# Editing a minibinder against a CdiI immunity protein

The target is a CdiI immunity protein domain-containing protein from Flavobacteriales.

Target sequence: MKRYRLLTKEELDAVRPEFVRYLASEGLAADDWKEKLAHHPEEVQECLEEFSQRFWEGATSAIKCIEHTPSEGDLWMFQFEETEALLIRCVRRGDDITWSQGGKKFEQEARGQEIFQLLEQGAKPFDPERFKACHEEMKAATSPGR

Starting binder: MKLSKKQFQRILIIKLLSSGGDKEEKVKTFKAAIEYLKENYPELFEEFKDEVIELIKIFLNSDISN

In silico complex, binder last:
């Protein structure tokens, strides 16, 4: 039941205080962890897997909007709700700007994995107020409404 | 220790997302994140300093304005 990959060594080092807190919540002090590292590699792996699942689930649940630029001039902006995401895409080629809009529905349990996949591709959190502004800009440019 | 820019950006994002608490605690956490990056990845921090600062401003402005 692996929804997320393990934290890398560099990622785990960056959140070591959170990991120590997690170990304490499981009844493991630092000396207990050192003993497991030396003598119980399967228990270490299981602990790292469980912490990584909890960490990524928590981190992705804190994200409302995310942006991604898969290639120069191609900007993807997402707004995530519990079971759906709105996509706004802005493609710039020279002086030409093309807007498009999309959406995706997913099970509530899959929301974190959807966001995590984007993070893996190099996407980053995006200000929801800027998303709203970009959405209004798109509406003004493509469909003044009737 | 050599990371790609993408890996460095992810470390920064993880540090900022792991913060909690009220506004004052978040500011302290963001300052600690800068110190962490400068200490552990000094060459990447200096090379991409403007991008690091901009990402941190985005997170701080988002949290502060809410």
């Amino acid at each position: 039941m692996k929804r997320y990959r393990l934290l890398t060594k560099e990622e785990l080092d960056a959140v070591r205080p959170e990991f120590v807190r997690y170990l304490a919540s499981e009844g493991l002090a630092a000396d207990d962890w050192k003993e497991k590292l030396a003598h119980h590699p399967e228990e270490v792996q299981e602990c790292l897997e469980e912490f990584s699942q909890r960490f990524w689930e928590g981190a992705t649940s804190a994200i409302k909007c995310i942006e991604h630029t898969p290639s120069e001039g191609d900007l993807w902006m997402f707004q995530f709700e519990e079971t759906e995401a709105l996509l706004i895409r802005c493609v710039r080629r020279g002086d030409d700007i093309t807007w498009s809009q999309g959406g995706k529905k997913f099970e509530q349990e899959a929301r974190g994995q959807e966001i995590f996949q984007l993070l893996e591709q190099g996407a980053k959190p995006f200000d929801p107020e800027r998303f709203k502004a970009c959405h209004e800009e798109m509406k003004a440019a493509t469909s003044p409404g009737r | 220790m050599k990371l790609s820019k993408k890996q460095f950006q992810r470390i920064l994002i993880i540090k900022l997302l792991s913060s909690g608490g009220d506004k004052e605690e978040k500011v302290k956490t963001f300052k600690a994140a800068i110190e962490y990056l400068k200490e552990n990845y000094p060459e990447l921090f200096e090379e991409f300093k403007d991008e690091v600062i901009e990402l941190i401003k985005i997170f701080l402005n988002s949290d502060i304005s809410n």

All structures and binding effects described here are computed predictions, not measurements.

## Trial 1: K23R

K23R, in binder helix 2, is predicted to be neutral, so the starting design remains the template, the best design so far. Neither lysine nor arginine holds a steady contact with the target, and the positive charge is conserved.

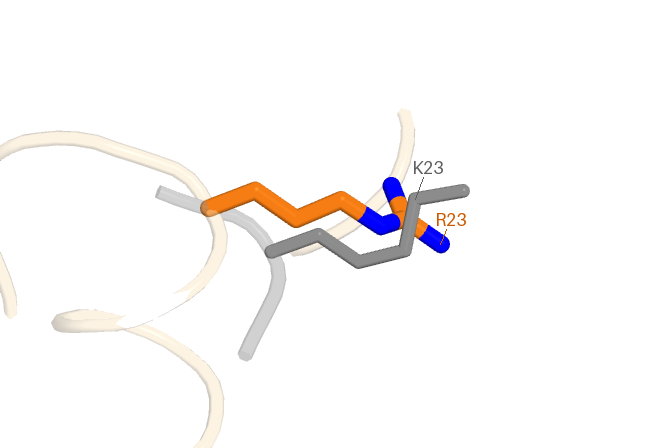
K23R, with the old side chain gray and the new one orange; target residues, blue in close-ups, are too distant to appear here. Throughout, dashed lines are the polar contacts of just the one model drawn; the text counts only contacts that most of the models share.

## Trial 2: K15F

K15F, in helix 1, is expected to reduce affinity greatly and is dropped. The lysine rests against target A14 and hydrogen-bonds to its backbone. A phenylalanine side chain cannot supply that bond, which may be why the variant has no reliable placement.

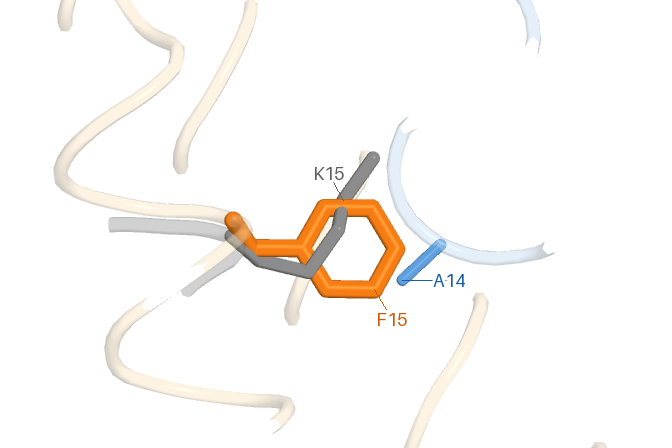
K15F beside target A14.

## Trial 3: Q9L

Q9L, in helix 1, leaves predicted binding about the same and is not kept. Glutamine hydrogen-bonds to the backbone of target G122 and touches target K124. Leucine finds no steady partner and the binder sits differently, so similar outcomes need not mean similar interfaces.

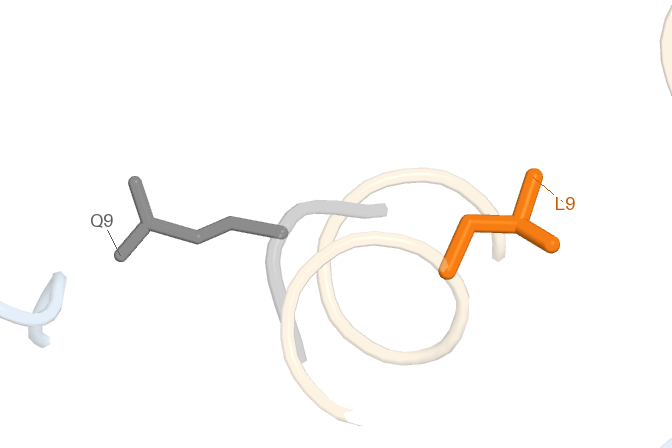
Q9L, with the old binder laid onto the new pose and no target residue near enough to draw.

## Trial 4: L55W

L55W, in helix 3, gives a predicted loss, and the template stands. The leucine has no steady target contact, yet tryptophan leaves the pose uncertain. Lost contacts cannot explain this; the bulky ring may be hard to accommodate.

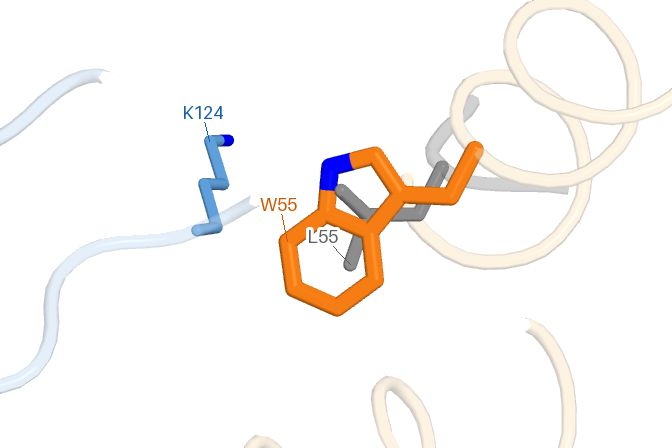
L55W laid onto the template's pose, with target K124.

## Trial 5: K15W

K15W is predicted to weaken binding and is discarded. A second aromatic replacement for the lysine that bonds to target A14 again yields no dependable pose, suggesting that a flexible, polar side chain suits this spot.

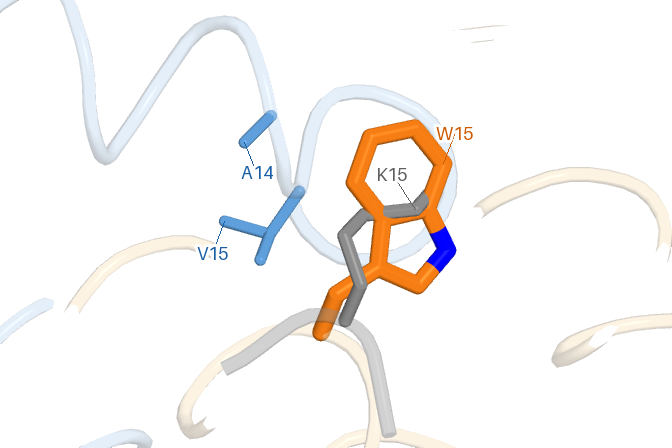
K15W with target A14 and V15.

## Trial 6: R10Y

R10Y, in helix 1, underperforms in silico, so arginine stays. Although near the like charge of target R5, it forms a salt bridge with target E120 and a hydrogen bond to the backbone of target L119. Tyrosine cannot pair charges, a plausible reason the variant's placement becomes uncertain.

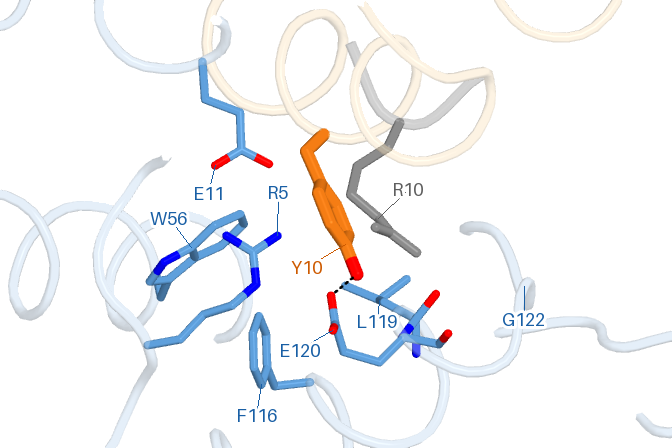
R10Y among target residues including R5, E11, W56, L119 and E120.

## Trial 7: L17S

L17S, in helix 1, is expected to enhance affinity and enters the template. Leucine touches target A59 and I63, whereas serine reaches only A59. Binder F59 moves from target P125 to A62 and I63, while binder Q9 and I13 lose their respective contacts with target G122 and K124. The smaller residue may let the surfaces settle together more comfortably.

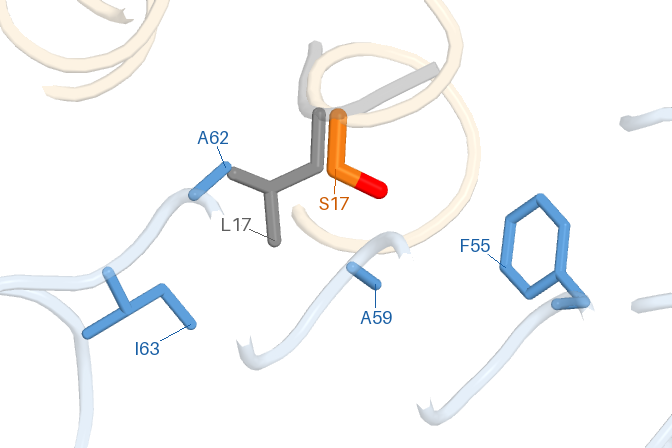
L17S with target F55, A59, A62 and I63.

## Trial 8: F59V

F59V, in helix 3, brings a large predicted loss and is rejected. The phenylalanine lies against target A62 and I63; with valine, the binder cannot be placed confidently. The short, branched side chain probably cannot cover this nonpolar surface.

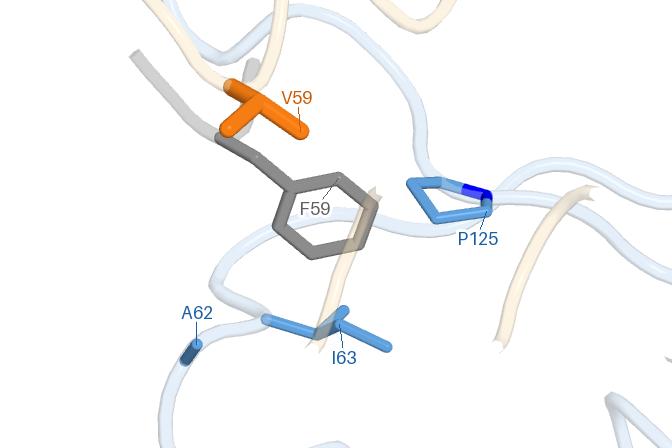
F59V with target A62, I63 and P125.

## Trial 9: S18L

S18L, in helix 1, is predicted to strengthen binding and is carried forward. Leucine gives up serine's hydrogen bond to target E18 but still touches that residue and also reaches target V15. Binder Q9 and Y36 gain hydrogen bonds to the target backbone at A123 and A14, respectively, and binder F59 returns to target P125. Nonpolar contact and these adjustments seem to outweigh the lost bond.

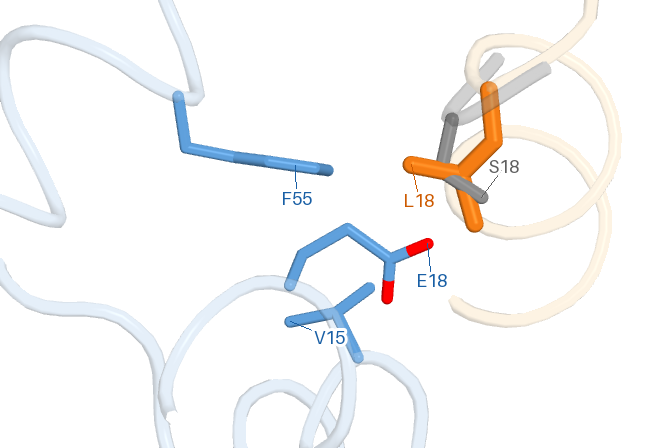
S18L with target V15, E18 and F55.

## Trial 10: S17L

The reversion S17L is predicted to be deleterious, and serine remains. Leucine regains target I63 and contacts appear elsewhere, but binder L55 loses the contact it now has with target P125. Serine is thus favored with either residue 18, perhaps because leucine crowds the fit.

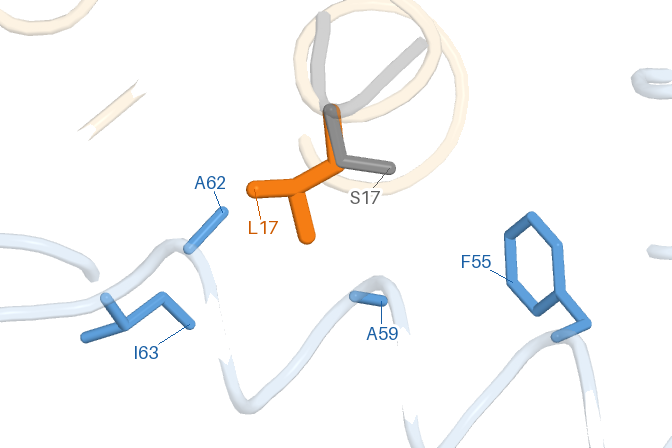
S17L beside target F55, A59, A62 and I63.

## Trial 11: L18R

With L18R, expected affinity barely changes, and the template keeps leucine. Arginine trades target V15 and E18 for F55 and A59 as the pose shifts. Binder Q7 gains a hydrogen bond to target T8, while binder Q9 and R10 lose theirs to the target backbone. These changes may roughly cancel.

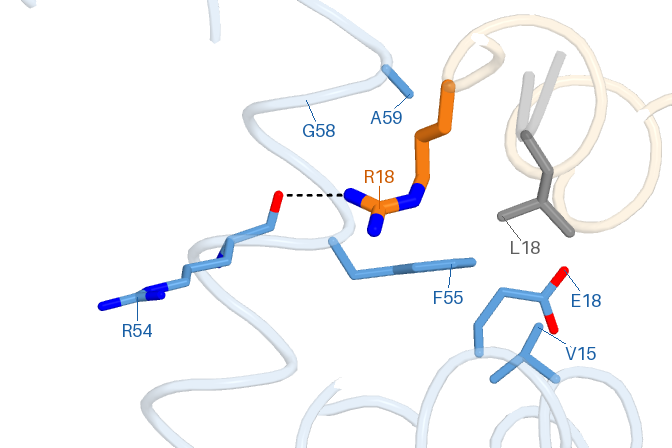
L18R among target residues including V15, E18, F55 and A59.

## Trial 12: E54T

E54T, in helix 3, is predicted to weaken binding sharply and is dropped. Glutamate only grazes target R130, and threonine has no steady partner. Despite new salt bridges elsewhere, binder Q9 loses its bond to target A123 and binder F59 leaves target P125. The slight direct contact does not explain so large an effect.

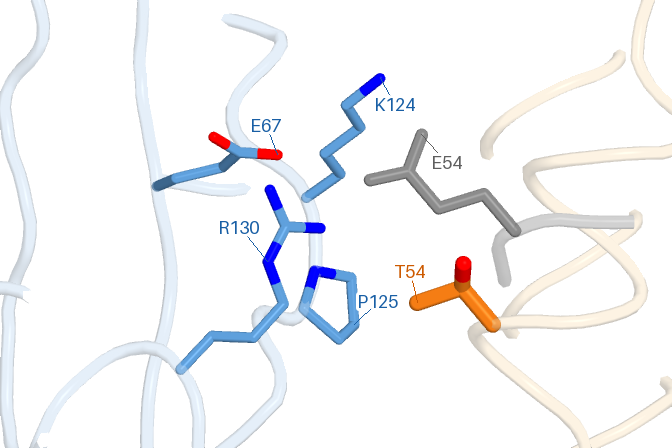
E54T with target E67, K124, P125 and R130.

## Trial 13: K15Y

K15Y underperforms by a wide margin in silico, leaving the template unchanged. Tyrosine meets target V15 and E18 in place of A14. The pose shifts, and binder Q9 and R10 lose hydrogen bonds to the target backbone. Lysine's bond to target A14 may help position the whole helix.

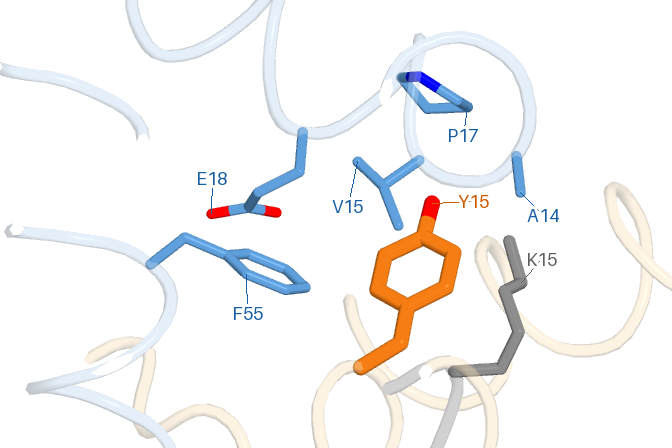
K15Y with target A14, V15, P17, E18 and F55.

## Trial 14: T29S

For T29S, in helix 2, the predicted loss is large, so threonine stays. Neither residue steadily touches the target, yet binder R10 loses target W56 and L119, and binder Y36 loses its bond to target A14. Threonine's methyl group may support the binder's own fold.

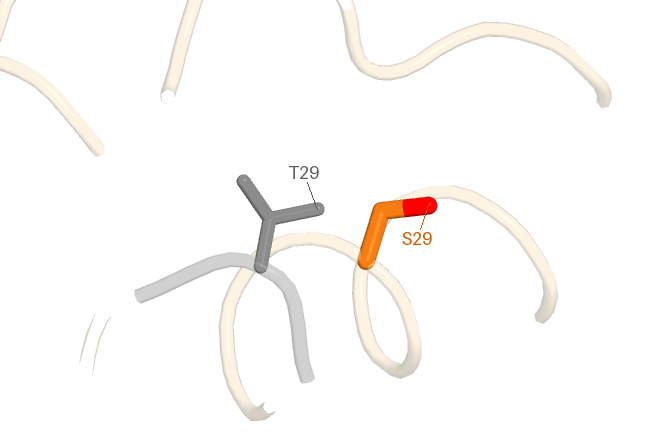
T29S, with no target residue close enough to show.

## Trial 15: L3Y

L3Y, in the binder's N-terminal loop, is predicted to be neutral and is not adopted. Both side chains lean on target E10. Binder R10 gains a salt bridge to target E11, possibly offsetting the lost bond between binder Y36 and target A14.

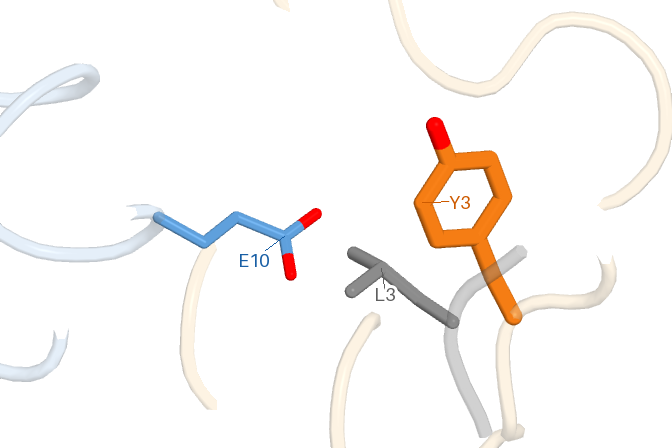
L3Y beside target E10.

## Trial 16: Y36T

Y36T, in helix 2, is expected to reduce affinity substantially and is discarded. Tyrosine covers target A14 and hydrogen-bonds to its backbone. Threonine also has a hydroxyl but probably lacks the reach, and no trustworthy pose emerges.

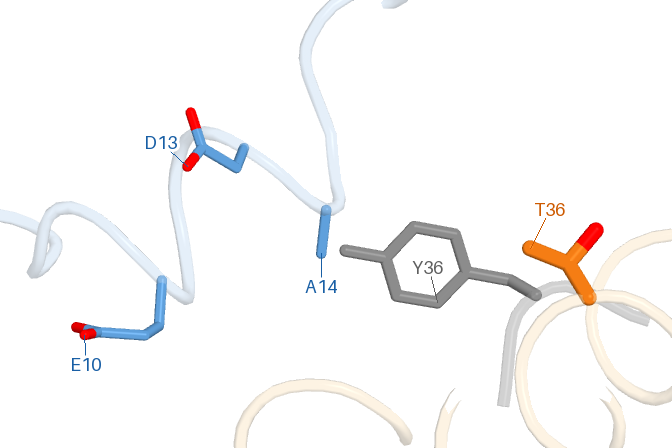
Y36T with target E10, D13 and A14.

## Trial 17: L3F

L3F matches the template in silico and is not retained. Phenylalanine gives up leucine's contact with target E10 at no evident cost, suggesting that this loop position contributes little.

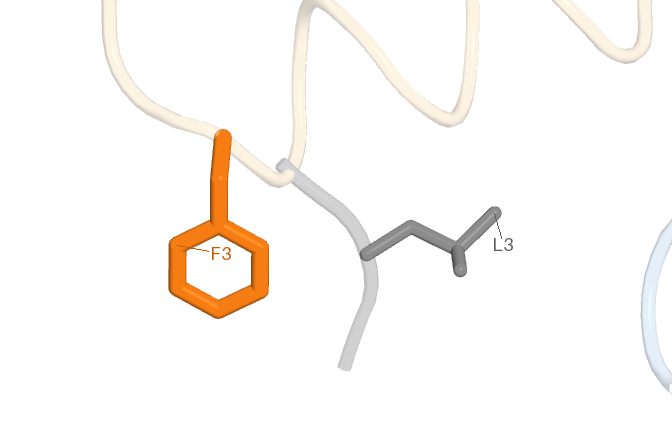
L3F, with the old binder laid onto the new pose and no target residue within drawing range.

## Trial 18: I58F

I58F, in helix 3, is predicted to be strongly deleterious, so isoleucine remains. Both residues contact target P125, F126 and D127. Although contacts form elsewhere, binder S17 loses target A59 and binder L55 loses target P125. The larger ring may prop neighboring surfaces apart.

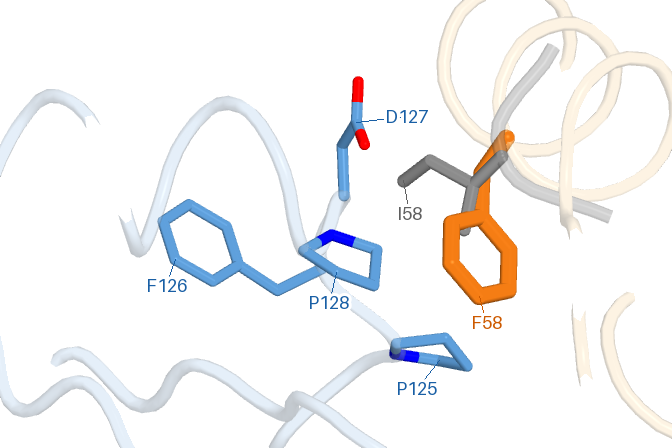
I58F with target P125, F126, D127 and P128.

## Trial 19: F59Y

F59Y gives a predicted gain and joins the template. The ring stays against target P125, and the added hydroxyl shows no hydrogen bond to the target. The benefit may be indirect: binder K6 and I13 now touch target G122 and K124, respectively, and binder R10 adds a salt bridge to target E11.

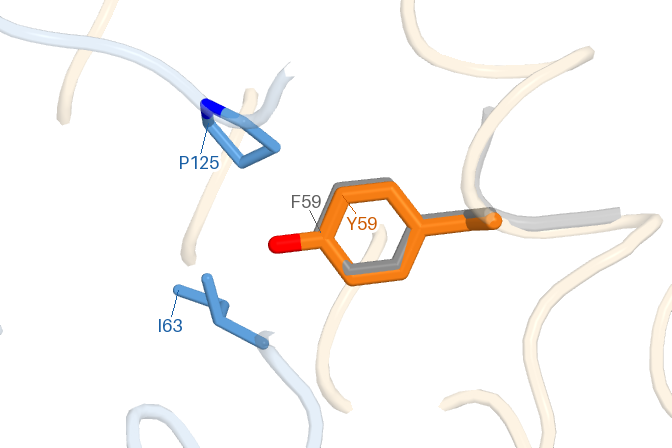
F59Y with target I63 and P125.

## The resulting design and what the target wants

The best design carries L17S/S18L/F59Y and far outperforms the starting binder in silico, with a confidently modelled interface.

Final sequence: MKLSKKQFQRILIIKLSLSGGDKEEKVKTFKAAIEYLKENYPELFEEFKDEVIELIKIYLNSDISN

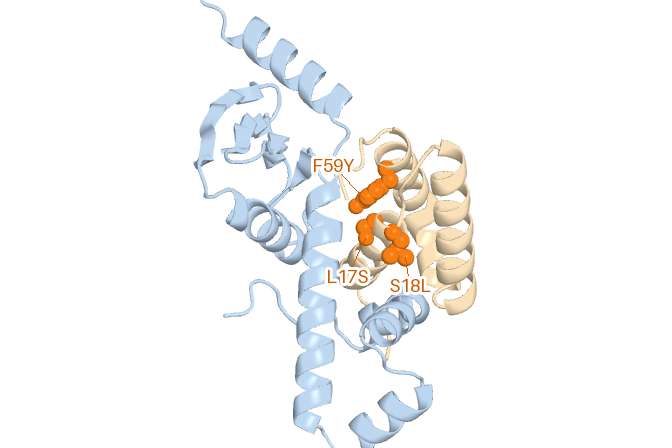
The final complex, with the target pale blue, the binder pale orange and side chains that differ from the start as orange spheres.

On binder helix 1, the predictions favor a positive R10 pairing with target E11 and E120, and a flexible K15 bonding to the backbone of target A14. They prefer small serine to leucine at binder position 17, but leucine to serine at 18, where arginine also serves in a shifted pose. Binder I11, I13 and I14 add nonpolar contact, though no trial tests them.

On helix 2, they favor the long, hydrogen-bonding Y36, also facing target A14. On helix 3, they favor aliphatic L55 and I58 and an aromatic residue 59, preferably tyrosine, all gathered around target P125.

The predictions argue against aromatic rings at binder positions 10, 15, 55 and 58, and against shortening 36 or 59. They also favor keeping binder T29 and E54, despite little or no direct contact. Binder positions 3, 9 and 23 tolerate the edits tried, without predicted gain.